# Editing a nanobody against a Treponema pyrophosphokinase

The target was 2-amino-4-hydroxy-6-hydroxymethyldihydropteridine pyrophosphokinase from Treponema.

Target sequence: MTEMETVVLGLGSNRDSEDLTSMQILSGACRALSGFVNIRSWSGVYRTKAMYYENQNDFLNMVVCAETDLSPHRLLDKIHIVEARFGRDRTLEIRNGPRTLDIDIELFGFCRINEADLVVPHEKFGERAFVLKPLLDIFMECADVKEGGSSYLCGLPYDAAYVEKSLSLLAGQGIEKILDSADFRF

Starting nanobody, numbered sequentially along the chain: EVQLVESGGGLVKPGGSLRLSCAASGFTISGNVMAWFRQAPGKEREFVSKIESDGRTYYADSVKGRFTISRDNAKNSLYLQMNSLRAEDTAVYYCARIILRPGPFDIIWGQGTLVTVSS

Structure prediction before any mutation:
Amino acid sequence: MTEMETVVLGLGSNRDSEDLTSMQILSGACRALSGFVNIRSWSGVYRTKAMYYENQNDFLNMVVCAETDLSPHRLLDKIHIVEARFGRDRTLEIRNGPRTLDIDIELFGFCRINEADLVVPHEKFGERAFVLKPLLDIFMECADVKEGGSSYLCGLPYDAAYVEKSLSLLAGQGIEKILDSADFRF
Amino acid sequence: EVQLVESGGGLVKPGGSLRLSCAASGFTISGNVMAWFRQAPGKEREFVSKIESDGRTYYADSVKGRFTISRDNAKNSLYLQMNSLRAEDTAVYYCARIILRPGPFDIIWGQGTLVTVSS
């Protein structure tokens, strides 16, 4: 029987599509993801300043924690299909420029992969407030229901203490919650 | 030198219990994320349980309610109490130290201890 692995996905959008706002794009992305991963929890939505290309729009960012029986490479393939559905063309985009939808695999259980087309944990995992703050909120929301037992978060190497410490070192990264997780629908 | 030495494995009947120990040397177990993994014949190594730096514990669904992870900081040792053992719990069990870094995490493994659950 195939064991389920816990994954952390980072979602971002800083450009509307022809038919959808960035918020609607995030909602649609989560709906599409639910077709192949078991979404267990999601963060609120955050507005963040673009980190690498300062003359583009602010990002809307969120994090999703899910369970999957897919391999990391198969998950990436399906993610690329979702990104393409929302108008991302990786061959035409400038590096770190505007994105209709960007979905990153931040963590995949205890897997470590360092390949040209797939790096897990994400190479910038501990360096971005727009990943760490939403993830910390999820950890804290789940803390009151974990009393020494297992949970879907048990399969991740990083703990809330590490995430909180790392986040405290990133005070220069502007980030603002604009929607609570309870109000996000997909 | 950094070492993790597991002990306490053996043969046990279904429904039985075992307690695994992991003696750590070369670092202090307190303040670290420590874990147990296992590897059944012909399968990949899988997560069993972890204890976080603040003492919170987590378990894989397959062992929830049957296994208990704990540590004794004075003895610098990690433990896994395994109750209500089943044939599918047969595996080599590994103690692990998870090293958290700004880049990818790393795992330091023990040599493993064999647990066989058989009637």
């Amino acid at each position: 029987m195939t064991e389920m692995e816990t994954v952390v996905l980072g979602l971002g959008s800083n450009r509307d599509s022809e038919d959808l706002t960035s918020m609607q794009i995030l909602s649609g992305a989560c709906r599409a993801l639910s077709g192949f991963v078991n979404i267990r929890s999601w963060s609120g939505v955050y507005r963040t300043k673009a980190m690498y290309y300062e003359n583009q729009n602010d990002f809307l960012n969120m994090v999703v924690c899910a369970e999957t029986d897919l391999s990391p490479h198969r998950l990436l393939d399906k993610i690329h299909i979702v990104e393409a559905r929302f108008g991302r063309d990786r061959t035409l985009e400038i590096r770190n420029g505007p994105r209709t939808l960007d979905i990153d695999i931040e963590l995949f259980g205890f897997c470590r992969i360092n390949e040209a087309d797939l790096v897990v944990p994400h190479e910038k995992f501990g360096e971005r407030a727009f990943v760490l703050k939403p993830l910390l909120d999820i950890f804290m929301e789940c803390a009151d229901v974990k009393e020494g037992g297992s949970s879907y978060l048990c399969g991740l190497p990083y703990d809330a203490a590490y995430v909180e410490k790392s986040l405290s070192l990133l005070a220069g990264q502007g980030i603002e919650k604009i929607l609570d997780s309870a109000d996000f629908r997909f | 030198e950094v070492q993790l030495v597991e002990s306490g494995g053996g043969l046990v009947k279904p429904g039985g219990s075992l307690r695994l120990s992991c003696a750590a040397s070369g670092f202090t177990i307190s303040g670290n994320v420590m874990a147990w993994f296992r590897q059944a014949p012909g399968k990949e190594r899988e997560f069993v349980s972890k204890i976080e730096s603040d003492g919170r514990t987590y378990y894989a669904d397959s062992v929830k309610g049957r296994f208990t992870i704990s540590r004794d900081n004075a003895k610098n040792s990690l433990y896994l109490q395994m109750n209500s053992l089943r044939a599918e719990d047969t595996a080599v069990y590994y103690c692990a130290r998870i090293i958290l870094r700004p880049g990818p995490f790393d795992i330091i493994w023990g040599q493993g201890t064999l647990v066989t659950v058989s009637s």

All structures and binding outcomes here were predicted by computation, and none was measured.

## I98W and P104M

Together, the CDR3 edits I98W and P104M made the modelled interaction much weaker than in the starting design, which remained the template. Binder I98 had rested against target F110, while binder P104 had only grazed target P121 and Y158. The variant could not be placed reliably. Tryptophan may have been too bulky, or losing proline may have loosened the loop.

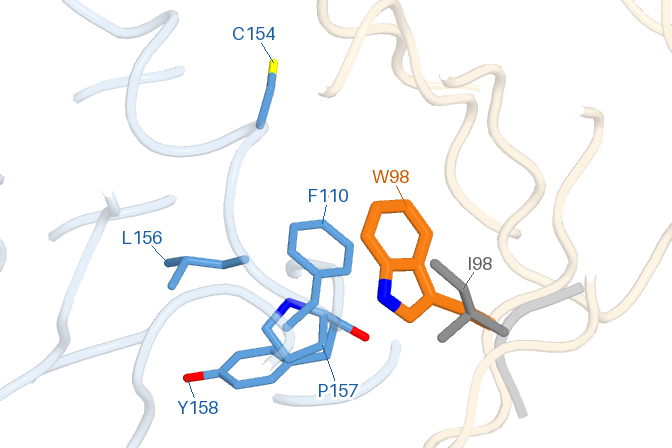
I98W near target F110, C154 and Y158, with the old side chain gray, the new one orange and target residues blue. Throughout, dashed lines are the polar contacts of just the one model drawn; a bond that most other predictions lack is treated as absent in the text.

## G31N, I98P and L100S

Predicted affinity fell sharply with G31N, I98P and L100S. In the template, G31 in CDR1 had no lasting contact, but I98 met target F110 and L100 lay against target Y158 and Y162. No dependable binding mode emerged, possibly because proline and serine covered those aromatic rings poorly.

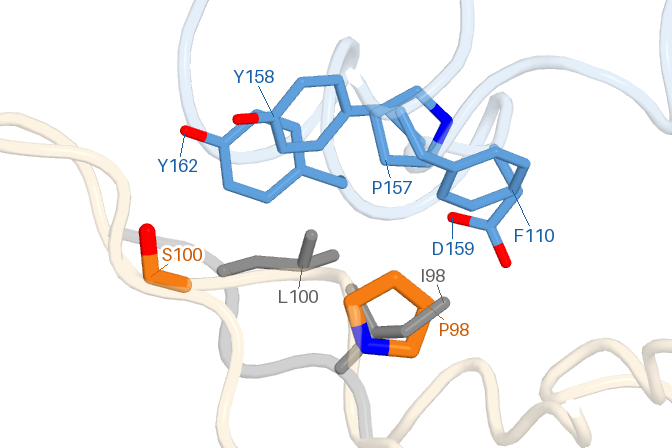
I98P and L100S beside target F110, Y158 and Y162.

## F105I

On its own, F105I ranked far worse. Binder F105 had nestled among target F110, R112, P121, P157 and Y158, its backbone hydrogen-bonded to R112 and Y158. With isoleucine, the nanobody's position became uncertain, suggesting that a shorter, branched side chain could not replace a flat ring in this pocket.

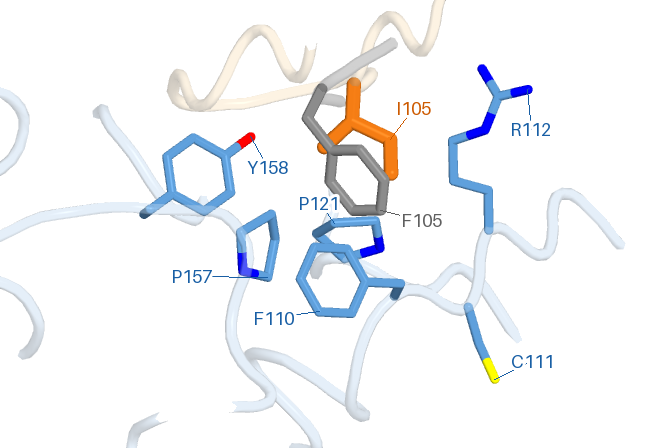
F105I overlaid on the template's pose, among target F110, R112, P121 and Y158.

## Y58R, F105E and D106N

The variant with Y58R, F105E and D106N came out far behind in the prediction. Binder Y58 in CDR2 had leaned on target C154, and binder D106 had formed a salt bridge with target R112. The new contacts could not be trusted. Putting a charge into the largely nonpolar pocket around binder F105 was a plausible cause, though the other edits could have contributed.

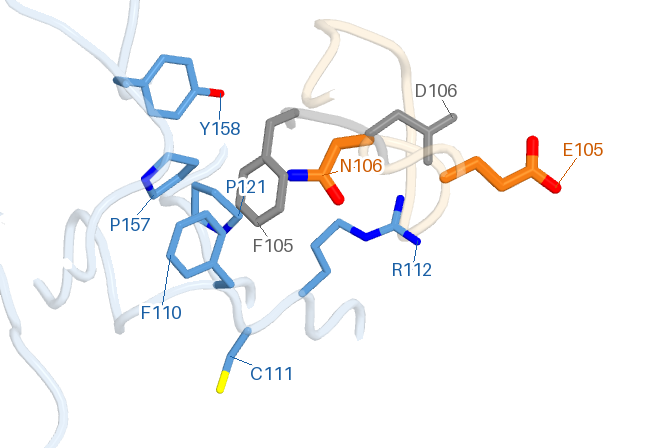
F105E and D106N superimposed on the template's pose, with target F110, R112 and Y158.

## V33L, L100I and F105Y

Combining V33L, L100I and F105Y was predicted to be strongly deleterious. Binder V33 had only brushed target P157 and D159, whereas binder L100 and F105 both pressed on target Y158. Each edit was chemically conservative, yet no convincing complex formed, and the old contacts did not reveal which was responsible.

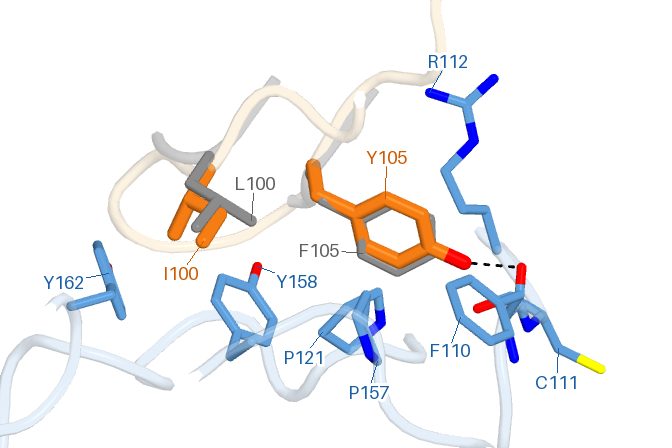
F105Y and L100I with target F110, P121, Y158 and Y162.

## L100G

The modelled interaction got much weaker with L100G alone. Glycine removed the side chain that had reached target Y158 and Y162, and the variant found no reliable placement. Position 100 probably needed enough length to cover those rings, although added backbone flexibility may also have mattered.

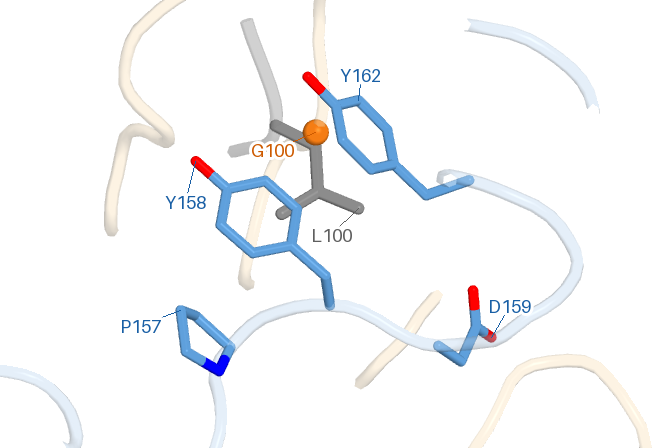
L100G next to target P157, Y158, D159 and Y162.

## Y59L, F105E and D106Y

Y59L, F105E and D106Y together ranked far worse. They replaced the binder tyrosine that touched target G148, the ring in the pocket and the acidic partner of target R112. The resulting arrangement was uncertain. Suspicion again fell on glutamate at 105, but that edit was not isolated.

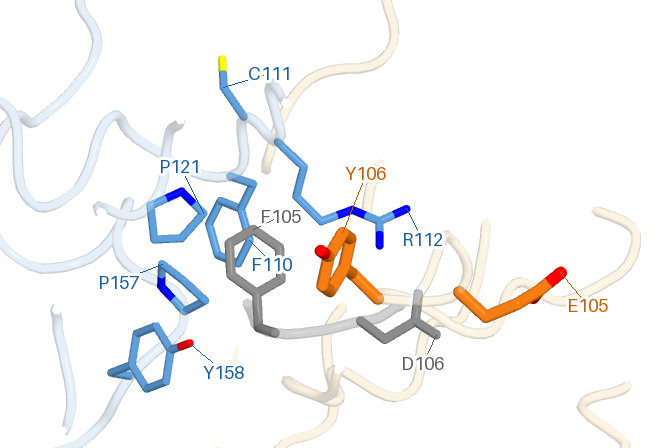
F105E and D106Y laid onto the template's pose, near target F110, R112 and P121.

## T57V, Y58V and I98T

Predicted affinity dropped steeply with T57V, Y58V and I98T. Binder T57 had only skimmed target G148 and G149, while binder Y58 and I98 had contacted target C154 and F110, respectively. Smaller side chains at 58 and 98 may have left gaps, but there was no trustworthy structure to confirm this.

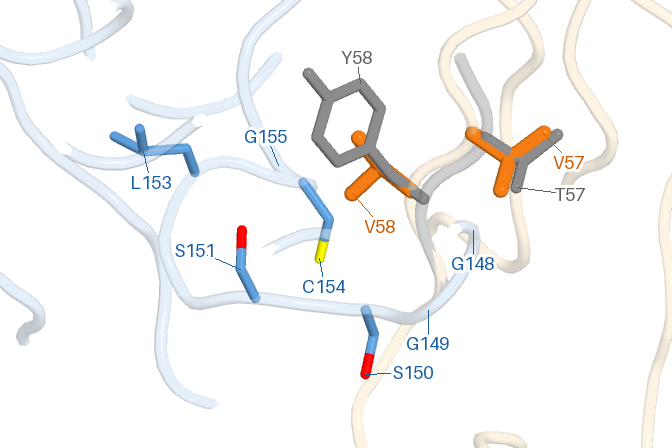
Y58V and T57V overlaid on the template's pose, with target G148, G149 and C154.

## P102Y, P104L and F105Y

With P102Y, P104L and F105Y, the nanobody fell far behind in the prediction. Its binding mode was unresolved. Both binder prolines had made only glancing contact, P102 with target G126 and Y162, so their value may have lain in shaping the loop that carried F105. The effect of tyrosine at 105 could not be separated out.

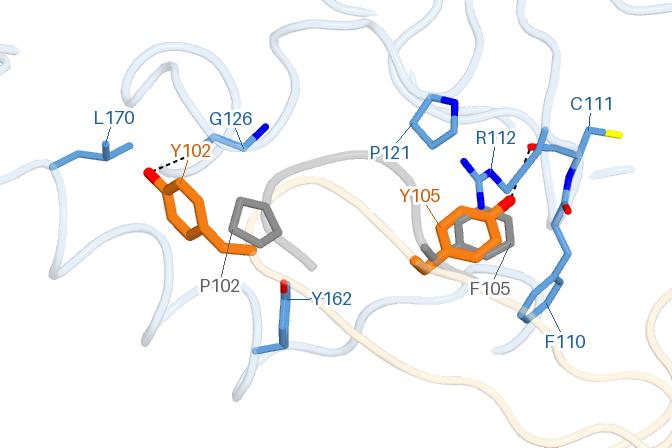
F105Y and P102Y with target F110, P121, G126 and Y162.

## R56V

R56V was predicted to be neutral. Binder R56 in CDR2 had scarcely reached target A143 and A160, and valine made no persistent contact. Elsewhere, binder K64 met target G149 and binder I107 met target F110, without a clear net benefit. The starting design remained the template.

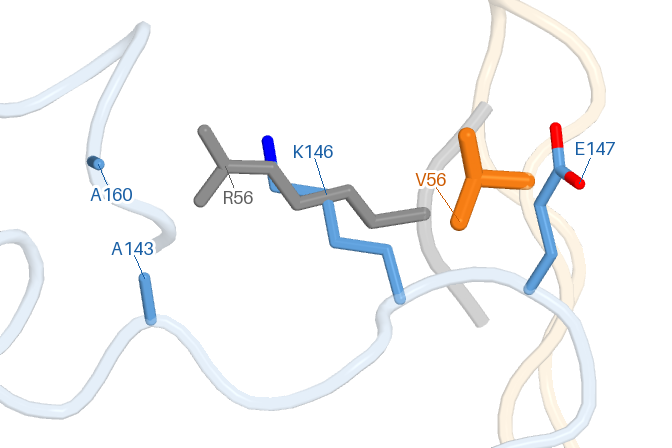
R56V near target A143, K146, E147 and A160.

## R101Y

Predicted affinity rose with R101Y, and this variant became the template. The backbone of binder R101 had hydrogen-bonded to target Y162, whereas the tyrosine had no stable contact. Binder G103 also lost its backbone hydrogen bond to target Y158. In exchange, binder P104 settled against target P121, and binder I107 against target F110. The benefit therefore seemed indirect, perhaps arising from a shift in how CDR3 sat.

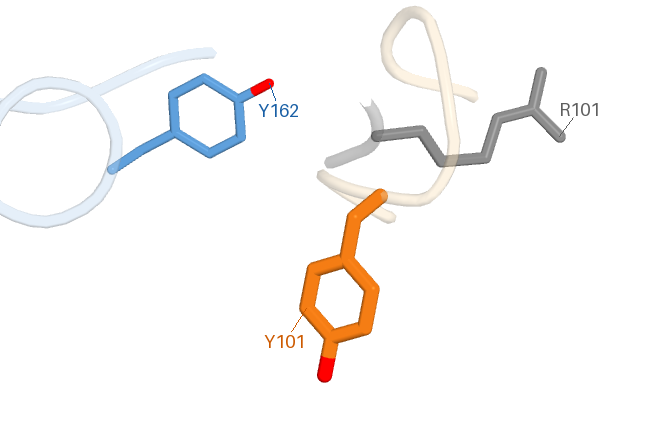
R101Y beside target Y162.

## G103Y and F105Y

The pair G103Y and F105Y came out ahead in the prediction and was carried forward. Binder G103 had hardly touched target Y158 and Y162. Its replacement spread across target P121, E123, F125 and Y158 and hydrogen-bonded to the backbone of H122. Binder Y105 kept the phenylalanine's contacts and added hydrogen bonds to the backbones of target F110 and C111. Framework residue K43 also reached target E3.

The newly covered surface at 103 offered a plausible explanation, but neither edit was tested alone. The result did show that tyrosine could be accommodated at 105, despite its presence in earlier losing combinations.

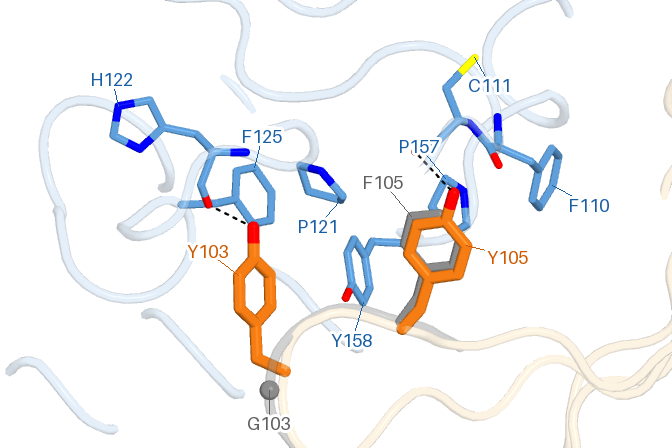
F105Y and G103Y among target F110, C111, P121, H122, F125 and Y158.

## K50Y and I107M

K50Y with I107M ranked far worse than the new template and was not kept. Binder K50 in CDR2 had lain against target C154 and hydrogen-bonded to the backbones of C154 and L156, while binder I107 had touched target F110. The variant lacked a credible placement, and disturbing either site could have been the cause.

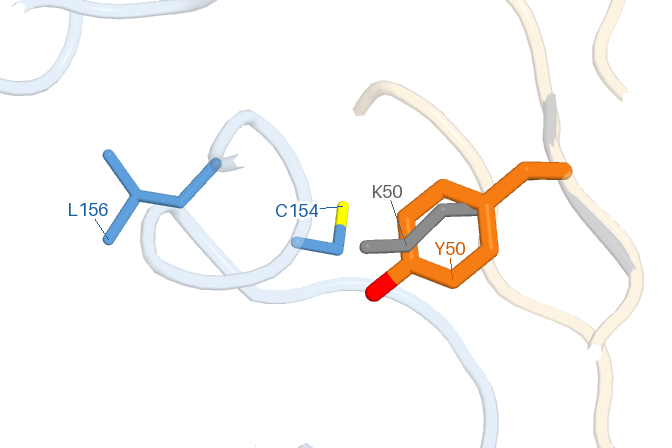
K50Y superimposed on the template's pose, beside target C154 and L156.

## L100R, Y105F and D106E

The modelled interaction got much stronger with L100R, Y105F and D106E, and all were taken into the template. Like leucine, binder R100 lay along target Y158 and Y162, but it added a salt bridge with target D159 and a hydrogen bond to the backbone of P157. Arginine's long stem and charged tip appeared well suited to aromatic rings bordered by an acid.

Restoring binder F105 gave up the hydroxyl's hydrogen bonds while keeping the pocket filled. Binder E106 only grazed target R112, where D106 had made a salt bridge. Hydrogen bonds from binder Y59 and D61 to target G149 and S150 also disappeared. The gained contacts pointed toward R100, though its contribution was not isolated.

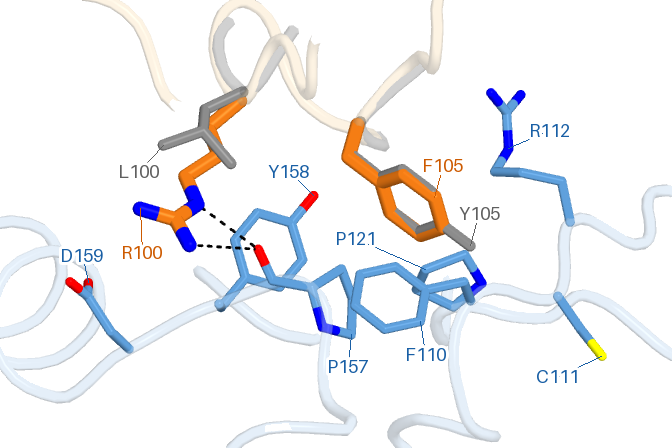
Y105F and L100R with target F110, R112, P157, Y158 and D159.

## K50Y

By itself, K50Y was predicted to be strongly deleterious, and the template was retained. The tyrosine reached target F110 but lost the lysine's contacts with target C154 and L156. Binder R100 also lost its salt bridge with target D159, and binder P104 its contact with target R112. Lysine's slender, flexible side chain probably reached backbone carbonyls in a way that a rigid ring could not.

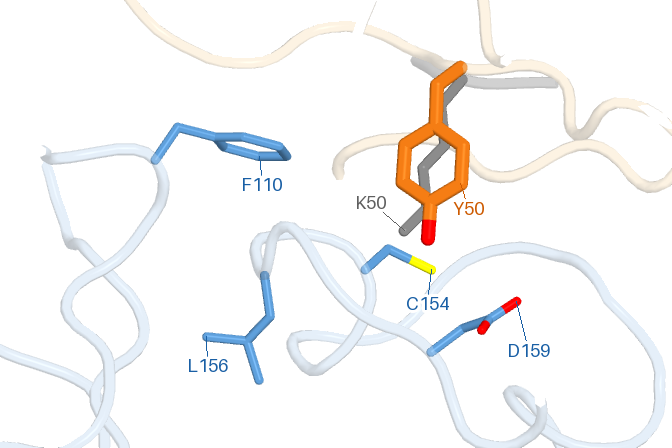
K50Y with target F110, C154, L156 and D159.

## The final design

The best design carried L100R, R101Y, G103Y and D106E, all in CDR3, with position 105 back to phenylalanine. It ranked far better than the start, and its interface was predicted with confidence.

Final sequence: EVQLVESGGGLVKPGGSLRLSCAASGFTISGNVMAWFRQAPGKEREFVSKIESDGRTYYADSVKGRFTISRDNAKNSLYLQMNSLRAEDTAVYYCARIIRYPYPFEIIWGQGTLVTVSS

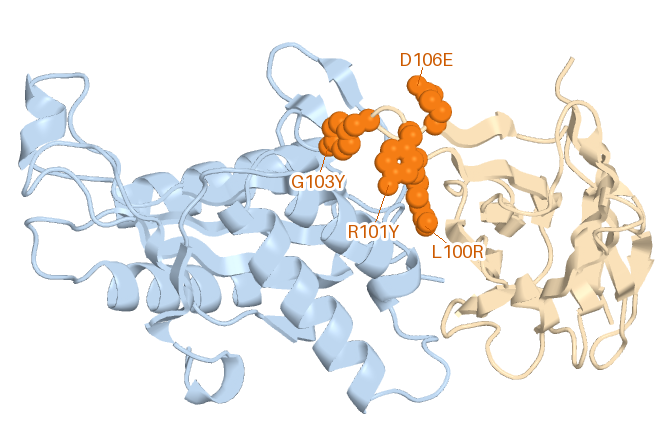
The final complex, with the target pale blue, the binder pale orange and side chains that differ from the start as orange spheres.

## What this target wants from a binder

The predictions favored phenylalanine or tyrosine at binder position 105, in the pocket formed by target F110, R112, P121, P157 and Y158. They also favored lysine at 50, bonding to the target backbone at C154 and L156, and a long side chain at 100 across target Y158 and Y162. Arginine filled that role in the best design and also reached target D159.

Tyrosine at 101 helped on its own and contacted target Y162 in the final model. Tyrosine at 103, favored as part of a pair, extended the interface toward target F125. Binder I98 on target F110 and binder Y58 on target C154 looked worth preserving, although they were changed only in combinations. Position 56 tolerated valine, and the salt bridge at 106 was dispensable in the best design.

The predictions most clearly disfavored isoleucine at 105, glycine at 100 and tyrosine at 50. Combinations that put glutamate at 105 or replaced the CDR3 prolines also ranked far worse.